Designing a Helical Minibinder Against a YbaB/EbfC Family Protein

The target is a YbaB/EbfC family DNA-binding protein from Micromonospora. The binder is a 93-residue minibinder with two long helices, joined by a loop and preceded by a short N-terminal loop.

Target sequence: MTGPNGNAPTGDVMAQLMERMREQLSRGEELRTRLAGLTGRAESEDGLVRVACTAEDPAHELHLDPRALRLPATDLAELIADLLRKARADLQRETSEALRELTGPAGPEALVHDPAAAQAKLAQLNDLVSGPLRESTQMLERLRRQLGV
Starting binder sequence: NNDLAFLILIIIYINNLLNYLKELIELMKEFIEEIAKQLDDADDEEEKEELKEKLRQAEKFLENLQKMQDNLKKALKKKEKEKKEAKKKKKKD

Predicted complex (target, then binder):
Amino acid sequence: MTGPNGNAPTGDVMAQLMERMREQLSRGEELRTRLAGLTGRAESEDGLVRVACTAEDPAHELHLDPRALRLPATDLAELIADLLRKARADLQRETSEALRELTGPAGPEALVHDPAAAQAKLAQLNDLVSGPLRESTQMLERLRRQLGV
Amino acid sequence: NNDLAFLILIIIYINNLLNYLKELIELMKEFIEEIAKQLDDADDEEEKEELKEKLRQAEKFLENLQKMQDNLKKALKKKEKEKKEAKKKKKKD
């Protein structure tokens, strides 16, 4: 570690630690993009009614096959409302699973209630560190070329 | 928004980053001490100037690491406070 040639091994350990930090932030930024693209979906048993939601649009997609209009209006309205609730629950599950990728198996099994807020807060956290980390990476590369770190 | 599940996950994420950063800061402090010893022992003027520049760059790098550490510690403290508030609201129903 430290000796006549110790600077080179120390630099390698520093580079490994910097790379682990960069990988963690990269996973967080990739997941932020994935969260923005997540869609919760649900459909009726016969497939005649399909719905989708996103974090920002609860009624992102509604597809009705004309055969679904055979239902009385109150039954169809109730079915659509139930499907929208199921689509939102599906979105919440997908969001929770994606965020647990940041923490690994130790993360809680609890459902994230507000996917849009979670996405925004993750972005704010990643922004707090990304600039200083990028600067530090450039500094480490200069040190390794000149100093053997 | 004080979503308890999200707060728990993000606190773990911040702690993971702080663990890597703590080790890196310790290694960098040791490296700076070694450069300072080499500078004290140097006789050649050209070697002294190289070591002074190395030391300056290493100290700047450490300063940036400590800035990141301070930012993450502040964020952690804020999220821990928000977690306590979310737990209290959940118990009130």
């Amino acid at each position: 570690m430290t000796g006549p040639n110790g600077n080179a091994p120390t630099g390698d350990v520093m580079a490994q630690l910097m790379e682990r930090m960069r990988e963690q932030l990269s996973r967080g930024e990739e997941l932020r993009t994935r969260l923005a693209g997540l869609t919760g979906r649900a459909e009726s048993e016969d497939g005649l009614v399909r719905v989708a939601c996103t974090a920002e649009d609860p009624a992102h997609e509604l597809h009705l096959d004309p055969r679904a209009l055979r239902l009385p209006a109150t039954d169809l309205a109730e079915l659509i409302a139930d499907l929208l609730r199921k689509a939102r629950a599906d979105l919440q599950r997908e969001t929770s699973e994606a965020l647990r990728e940041l923490t690994g198996p130790a993360g809680p099994e609890a459902l994230v209630h507000d996917p849009a807020a979670a996405q925004a807060k993750l972005a704010q956290l990643n922004d707090l560190v990304s600039g200083p980390l990028r600067e530090s990476t450039q500094m480490l590369e200069r040190l390794r070329r000149q100093l053997g770190v | 928004n004080n979503d308890l599940a999200f707060l728990i996950l993000i606190i773990i994420y911040i702690n993971n980053l702080l663990n890597y950063l703590k080790e890196l800061i310790e290694l960098m402090k040791e490296f700076i001490e070694e450069i300072a010893k080499q500078l004290d022992d140097a006789d050649d003027e050209e070697e002294k100037e190289e070591l002074k520049e190395k030391l300056r760059q290493a100290e700047k790098f450490l300063e940036n690491l400590q800035k990141m550490q301070d930012n993450l510690k502040k964020a952690l403290k804020k999220k821990e406070k928000e977690k306590k508030e979310a737990k209290k609201k959940k118990k009130k129903d």

The chemical problem is a mixed surface. The target offers long helices lined with nonpolar side chains, such as M14, L17, L125, V129, M139 and L140, with polar and charged groups such as Q24, K121 and R142 among them. Beside the helices lies a loop, P108 to D114, with exposed backbone. A binder must bury the greasy parts without leaving polar groups unsatisfied. In the starting binder, helix 1 covers much of the nonpolar surface, helix 2 lies along target residues 129 to 140, and D3 reaches the loop. Structures and outcomes alike are computed, not measured, so every statement about binding here is a prediction. Each design below is compared with the parent, the best design up to that point.

1. The first design carries the replacement I12->K, in helix 1. The change seems to help, by prediction, and K12 joins the parent. The binder's I12 packs against T103 of the target; K12 instead hydrogen-bonds to the backbone of L102. A plausible reason is that a long, charged side chain suits a spot where exposed backbone is within reach. Nearby, F6 gains contact with L122, while Y13 loses L102.

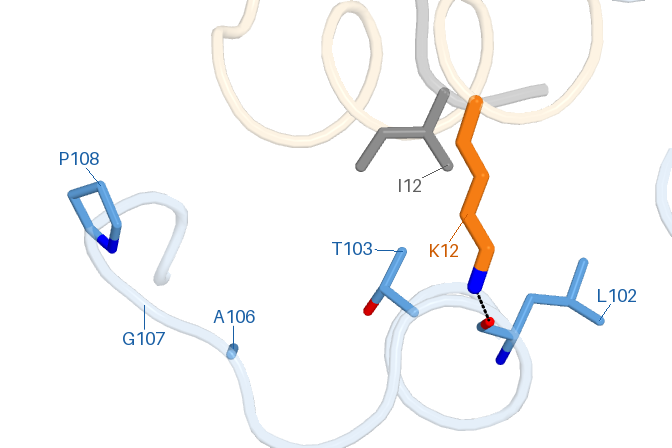
The I12->K replacement, with the old side chain in gray, the new one in orange and target residues, including L102, T103 and P108, in blue. The close-ups each come from a single predicted structure, whose polar contacts are dashed; only those that persist from model to model count as bonds in the text.

2. The next design returns to a nonpolar side chain at the same position: K12->M. In the modelling, this replacement appears to compromise binding, so K12 stays. M12 packs on T103, much as the original isoleucine did, and the hydrogen bond to the backbone of L102 is gone. Both nonpolar residues tried here rank below lysine, which suggests that the polar contact is worth more than the packing.

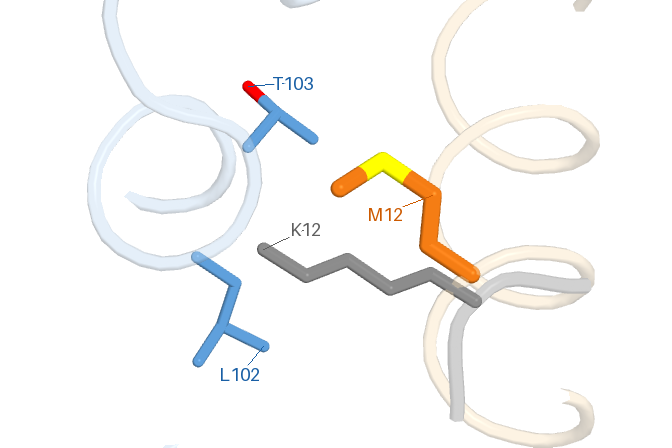
The K12->M replacement beside target residues L102 and T103.

3. Attention moves to helix 2, with F61->L. For this variant, the interface with the target is predicted to bind better, and L61 is carried forward. F61 packs on S136, M139, L140 and L143 of the target; L61 keeps the first three and gives up L143. The contacts at this position do not explain the gain. Perhaps the smaller side chain simply fits better. Elsewhere, Y13 gains a hydrogen bond to N126.

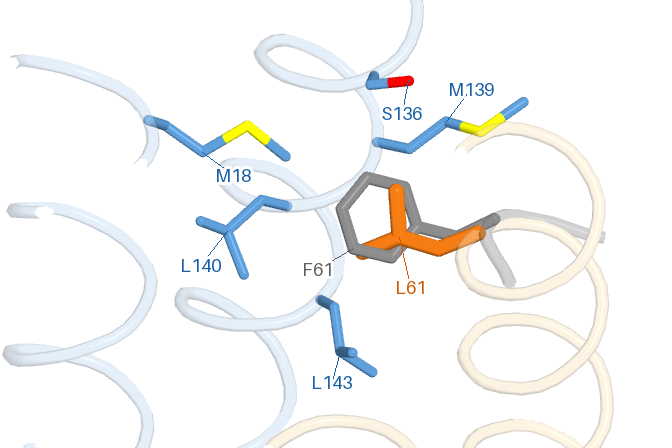
The F61->L replacement near target residues M18, S136, M139, L140 and L143.

4. The same position is then made small and polar: L61->S. Predicted binding to the target after this replacement is much reduced, and the parent keeps L61. Where leucine packs on S136, M139 and L140, serine has only a slight contact with M139. The likely reason is lost nonpolar burial. At the far end of the interface, D3 also loses its contact with H113 and its hydrogen bond to the backbone of D114, so the damage may not be purely local.

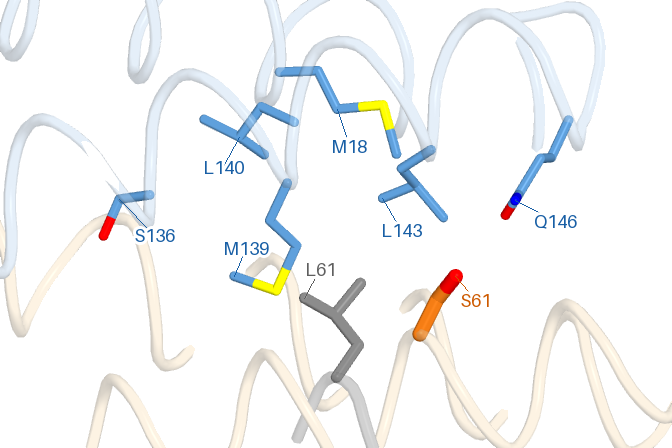
The L61->S replacement near target residues S136, M139, L140 and L143.

5. In helix 1, the next design makes the replacement I10->F. Relative to the parent, predicted affinity stays level, and I10 is retained. I10 has only light contact with L122 and L125 of the target, whereas F10 packs on K121 and L122. The larger aromatic ring finds more to touch, yet the added contact brings no predicted advantage.

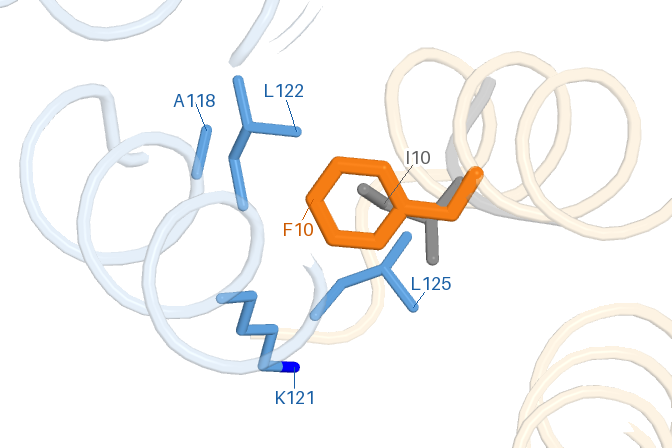
The I10->F replacement near target residues A118, K121, L122 and L125.

6. Two replacements come together here: E34->N, near the end of helix 1, and Q57->D, in helix 2. Introduced into the binder, the pair gives a predicted affinity that is conserved, and neither is kept. E34 packs on P4 and N5 of the target; N34 hydrogen-bonds to N7 instead. D57 preserves what Q57 does, packing on L143 and hydrogen-bonding to Q146. One set of polar contacts replaces another, which may be why little changes, though the pair cannot show each replacement's separate effect.

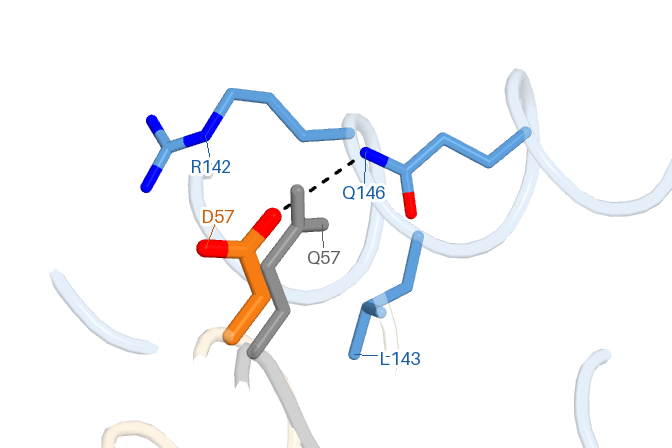
The Q57->D replacement, one of this design's two, near target residues R142, L143 and Q146.

7. Position 34 is now tested alone, with E34->L. The change seems to do nothing to predicted binding, and E34 remains. The glutamate's packing on P4 and N5 gives way to a faint contact with N7. Exchanging a charged side chain for a nonpolar one has no visible cost or benefit, so this edge of the interface probably contributes little.

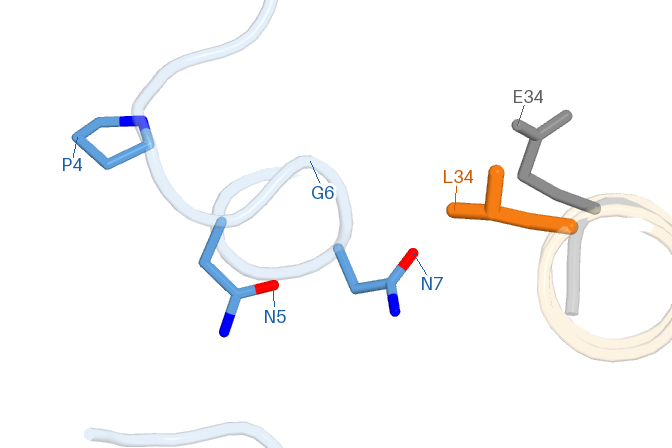
The E34->L replacement near target residues P4, N5, G6 and N7.

8. Further along helix 2, the next design has M68->H. By prediction, this replacement appears to compromise binding severely, and M68 stays. On contacts alone that is surprising: H68 keeps the methionine's packing on P132 and L133 and adds hydrogen bonds to S136 and to the backbone of P132. A polar ring may be poorly suited to a largely nonpolar patch. D3 also loses contacts with H113 and D114, and Y13 loses its hydrogen bond to N126.

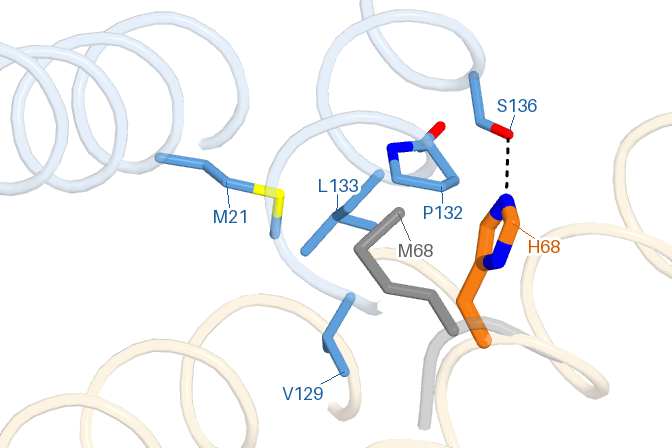
The M68->H replacement near target residues V129, P132, L133 and S136.

9. One helical turn before that, the replacement is N64->S. For this variant, the interface is predicted to bind no differently, and N64 is kept. Asparagine only lightly touches E135, S136 and M139 of the target; serine hydrogen-bonds to S136 and packs on M139. Both are small and polar, which may be why they are interchangeable here.

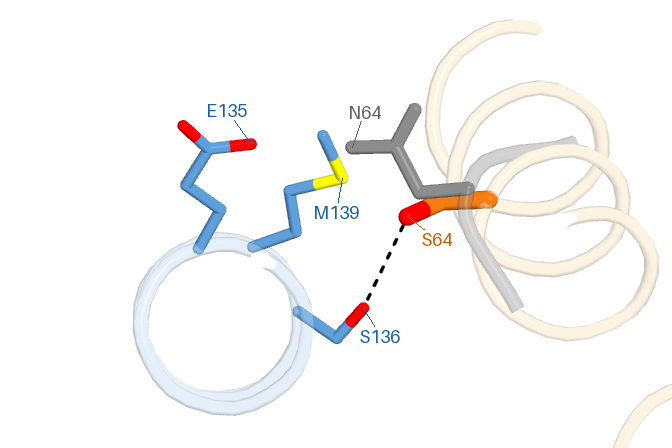
The N64->S replacement near target residues E135, S136 and M139.

10. Position 68 returns, this time with a nonpolar aromatic: M68->F. Predicted binding to the target after this replacement is improved, and F68 enters the parent. Phenylalanine keeps the contacts with P132 and L133 and adds V129. The larger nonpolar surface probably accounts for some of the gain. Histidine's poor showing at this position suggests that a ring alone is not enough; it should be a greasy one.

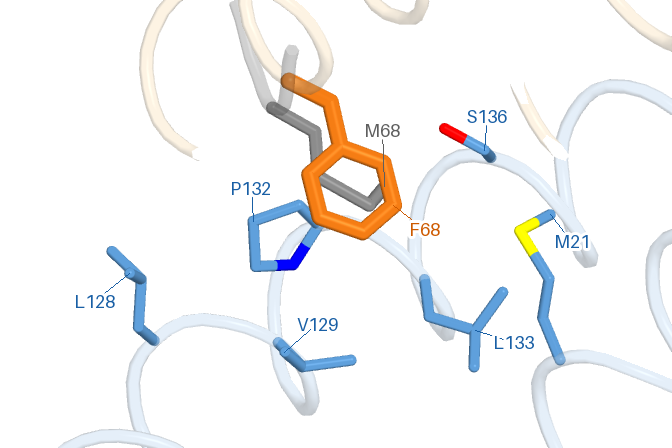
The M68->F replacement near target residues L128, V129, P132 and L133.

11. In the N-terminal loop, D3->R reverses a charge. Relative to the parent, predicted affinity falls sharply, and D3 is retained. D3 packs on V112 and H113 and hydrogen-bonds to the backbone of H113 and D114. R3 makes no lasting contact with the target. N2 picks up packing on V112 and H113, but this evidently does not compensate. The probable cause is the loss of the aspartate's hydrogen bonds to the loop.

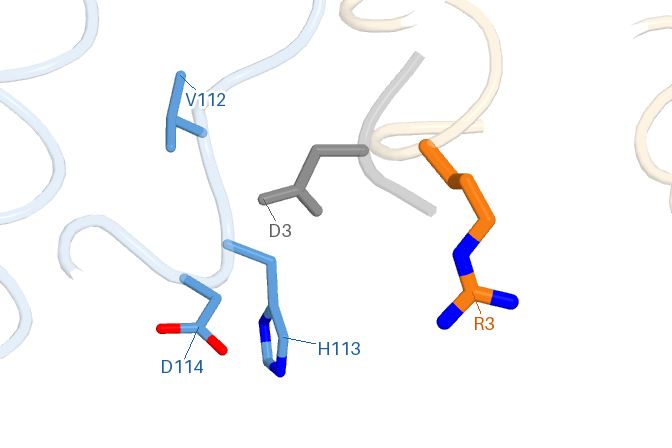
The D3->R replacement near target residues V112, H113 and D114.

12. Two helix 1 replacements are made together: F6->I and L9->V. Introduced into the binder, they give a predicted affinity that is improved, and both join the parent. F6 packs on A118, K121 and L122; I6 packs on L99 and A118. L9 packs on L31, L99 and T103, while V9 touches the same residues only lightly. Both new side chains are smaller, so a less crowded fit is possible, but the contacts do not prove it, and the gain cannot be assigned to either replacement.

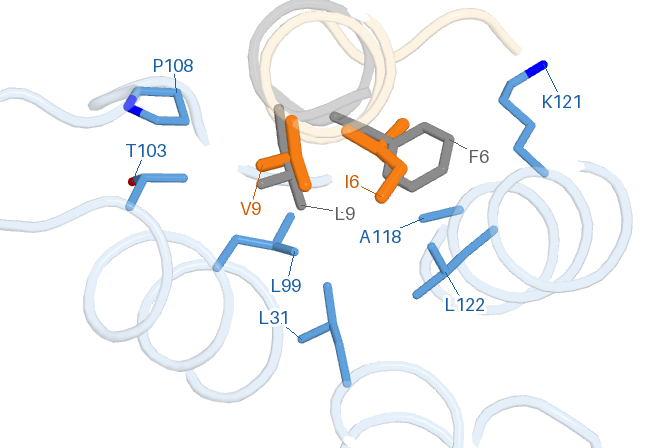
The F6->I and L9->V replacements near target residues L99, T103, A118, K121 and L122.

13. Position 61 is tested once more, with L61->R. The change seems to hurt predicted binding badly, and L61 remains. R61 packs on M139 but loses S136 and L140. Like serine, arginine puts polarity where the leucine buries nonpolar surface, and both variants fall far behind. Y13 also loses its hydrogen bond to N126, and N16 loses its own to Q24.

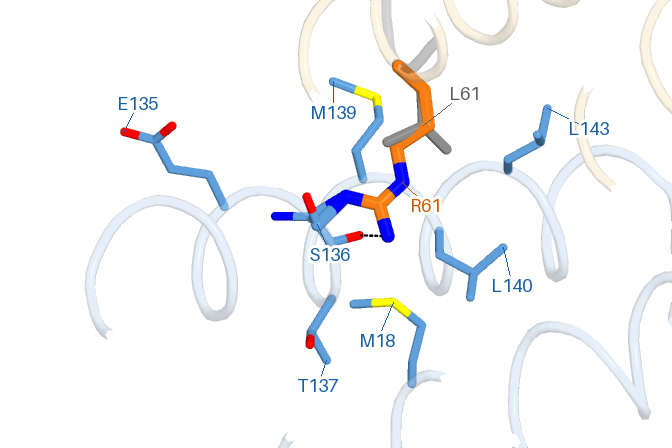
The L61->R replacement near target residues S136, M139, L140 and L143.

14. At position 68, F68->K swaps the aromatic ring for a charged chain. In the modelling, this replacement appears to compromise binding, and F68 stays. K68 still packs on P132 and reaches L133, but it loses V129. A charge is probably a poor match for this nonpolar patch. Again, the hydrogen bonds from Y13 to N126 and from N16 to Q24 disappear, though Y13 gains one to S130.

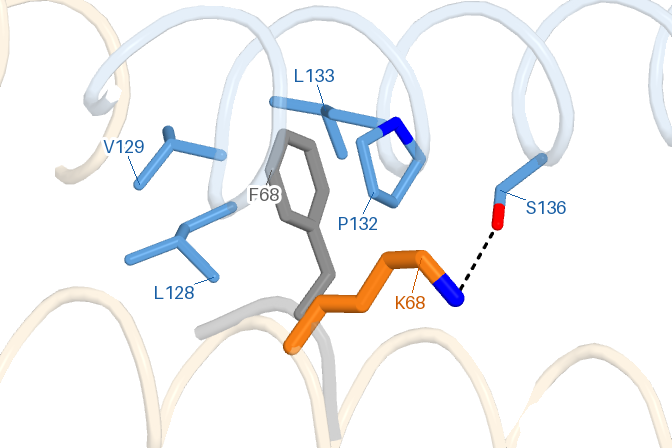
The F68->K replacement near target residues V129, P132, L133 and S136.

15. The last design has F31->Y, in helix 1. For this variant, the interface is predicted to bind no differently, and F31 is kept. F31 packs on M14 and L143; Y31 packs on L143 and L147. The two rings are similar in size and both keep nonpolar contact, which may explain the level result.

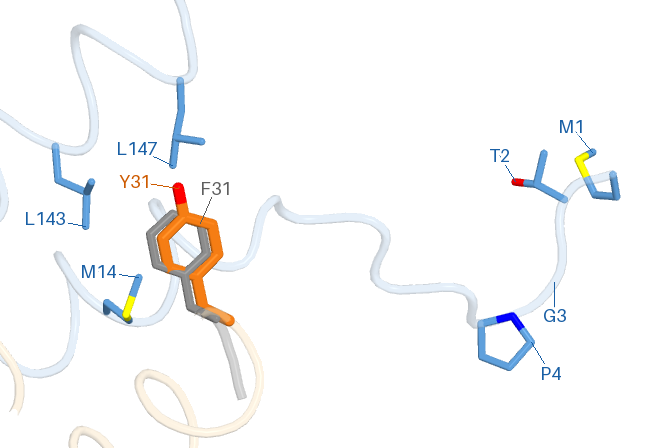
The F31->Y replacement near target residues P4, M14, L143 and L147.

The overall best is therefore the design from paragraph 12, which carries I12->K, F61->L, M68->F, F6->I and L9->V. It is predicted to bind far better than the starting binder.

Final binder sequence: NNDLAILIVIIKYINNLLNYLKELIELMKEFIEEIAKQLDDADDEEEKEELKEKLRQAEKLLENLQKFQDNLKKALKKKEKEKKEAKKKKKKD

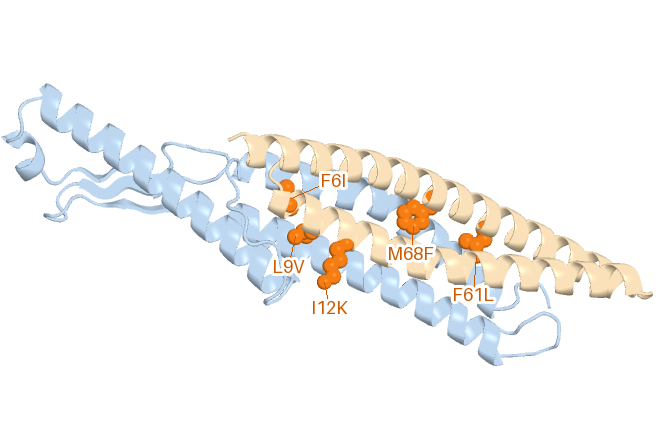
The whole final complex, with the target in pale blue, the binder in pale orange and the side chains that differ from the start as orange spheres.

What does this target want from a binder? The predictions favor a nonpolar seam with a few well-placed polar contacts. On helix 2, position 61 needs a nonpolar side chain over S136, M139 and L140: leucine ranks above phenylalanine, and serine and arginine are to be avoided. Position 68 favors phenylalanine against V129 and P132; methionine is second to it, and histidine and lysine do poorly.

On helix 1, position 12 favors lysine over isoleucine or methionine, so not every site near the nonpolar surface wants a greasy residue. Isoleucine at 6 with valine at 9 is favored over the bulkier original pair, but only as a combination. In the N-terminal loop, aspartate at 3 should be kept for its hydrogen bonds to the 113 to 114 backbone, and arginine avoided.

Positions 10, 31, 34 and 64 tolerate the replacements tried, as does 57 in the one pair that tested it, so they offer little leverage. Finally, count contacts with caution: histidine at 68 gains hydrogen bonds and still ranks far lower, while leucine at 61 gives up a contact and ranks higher. On this surface, the predictions reward suitable chemistry more than the number of contacts.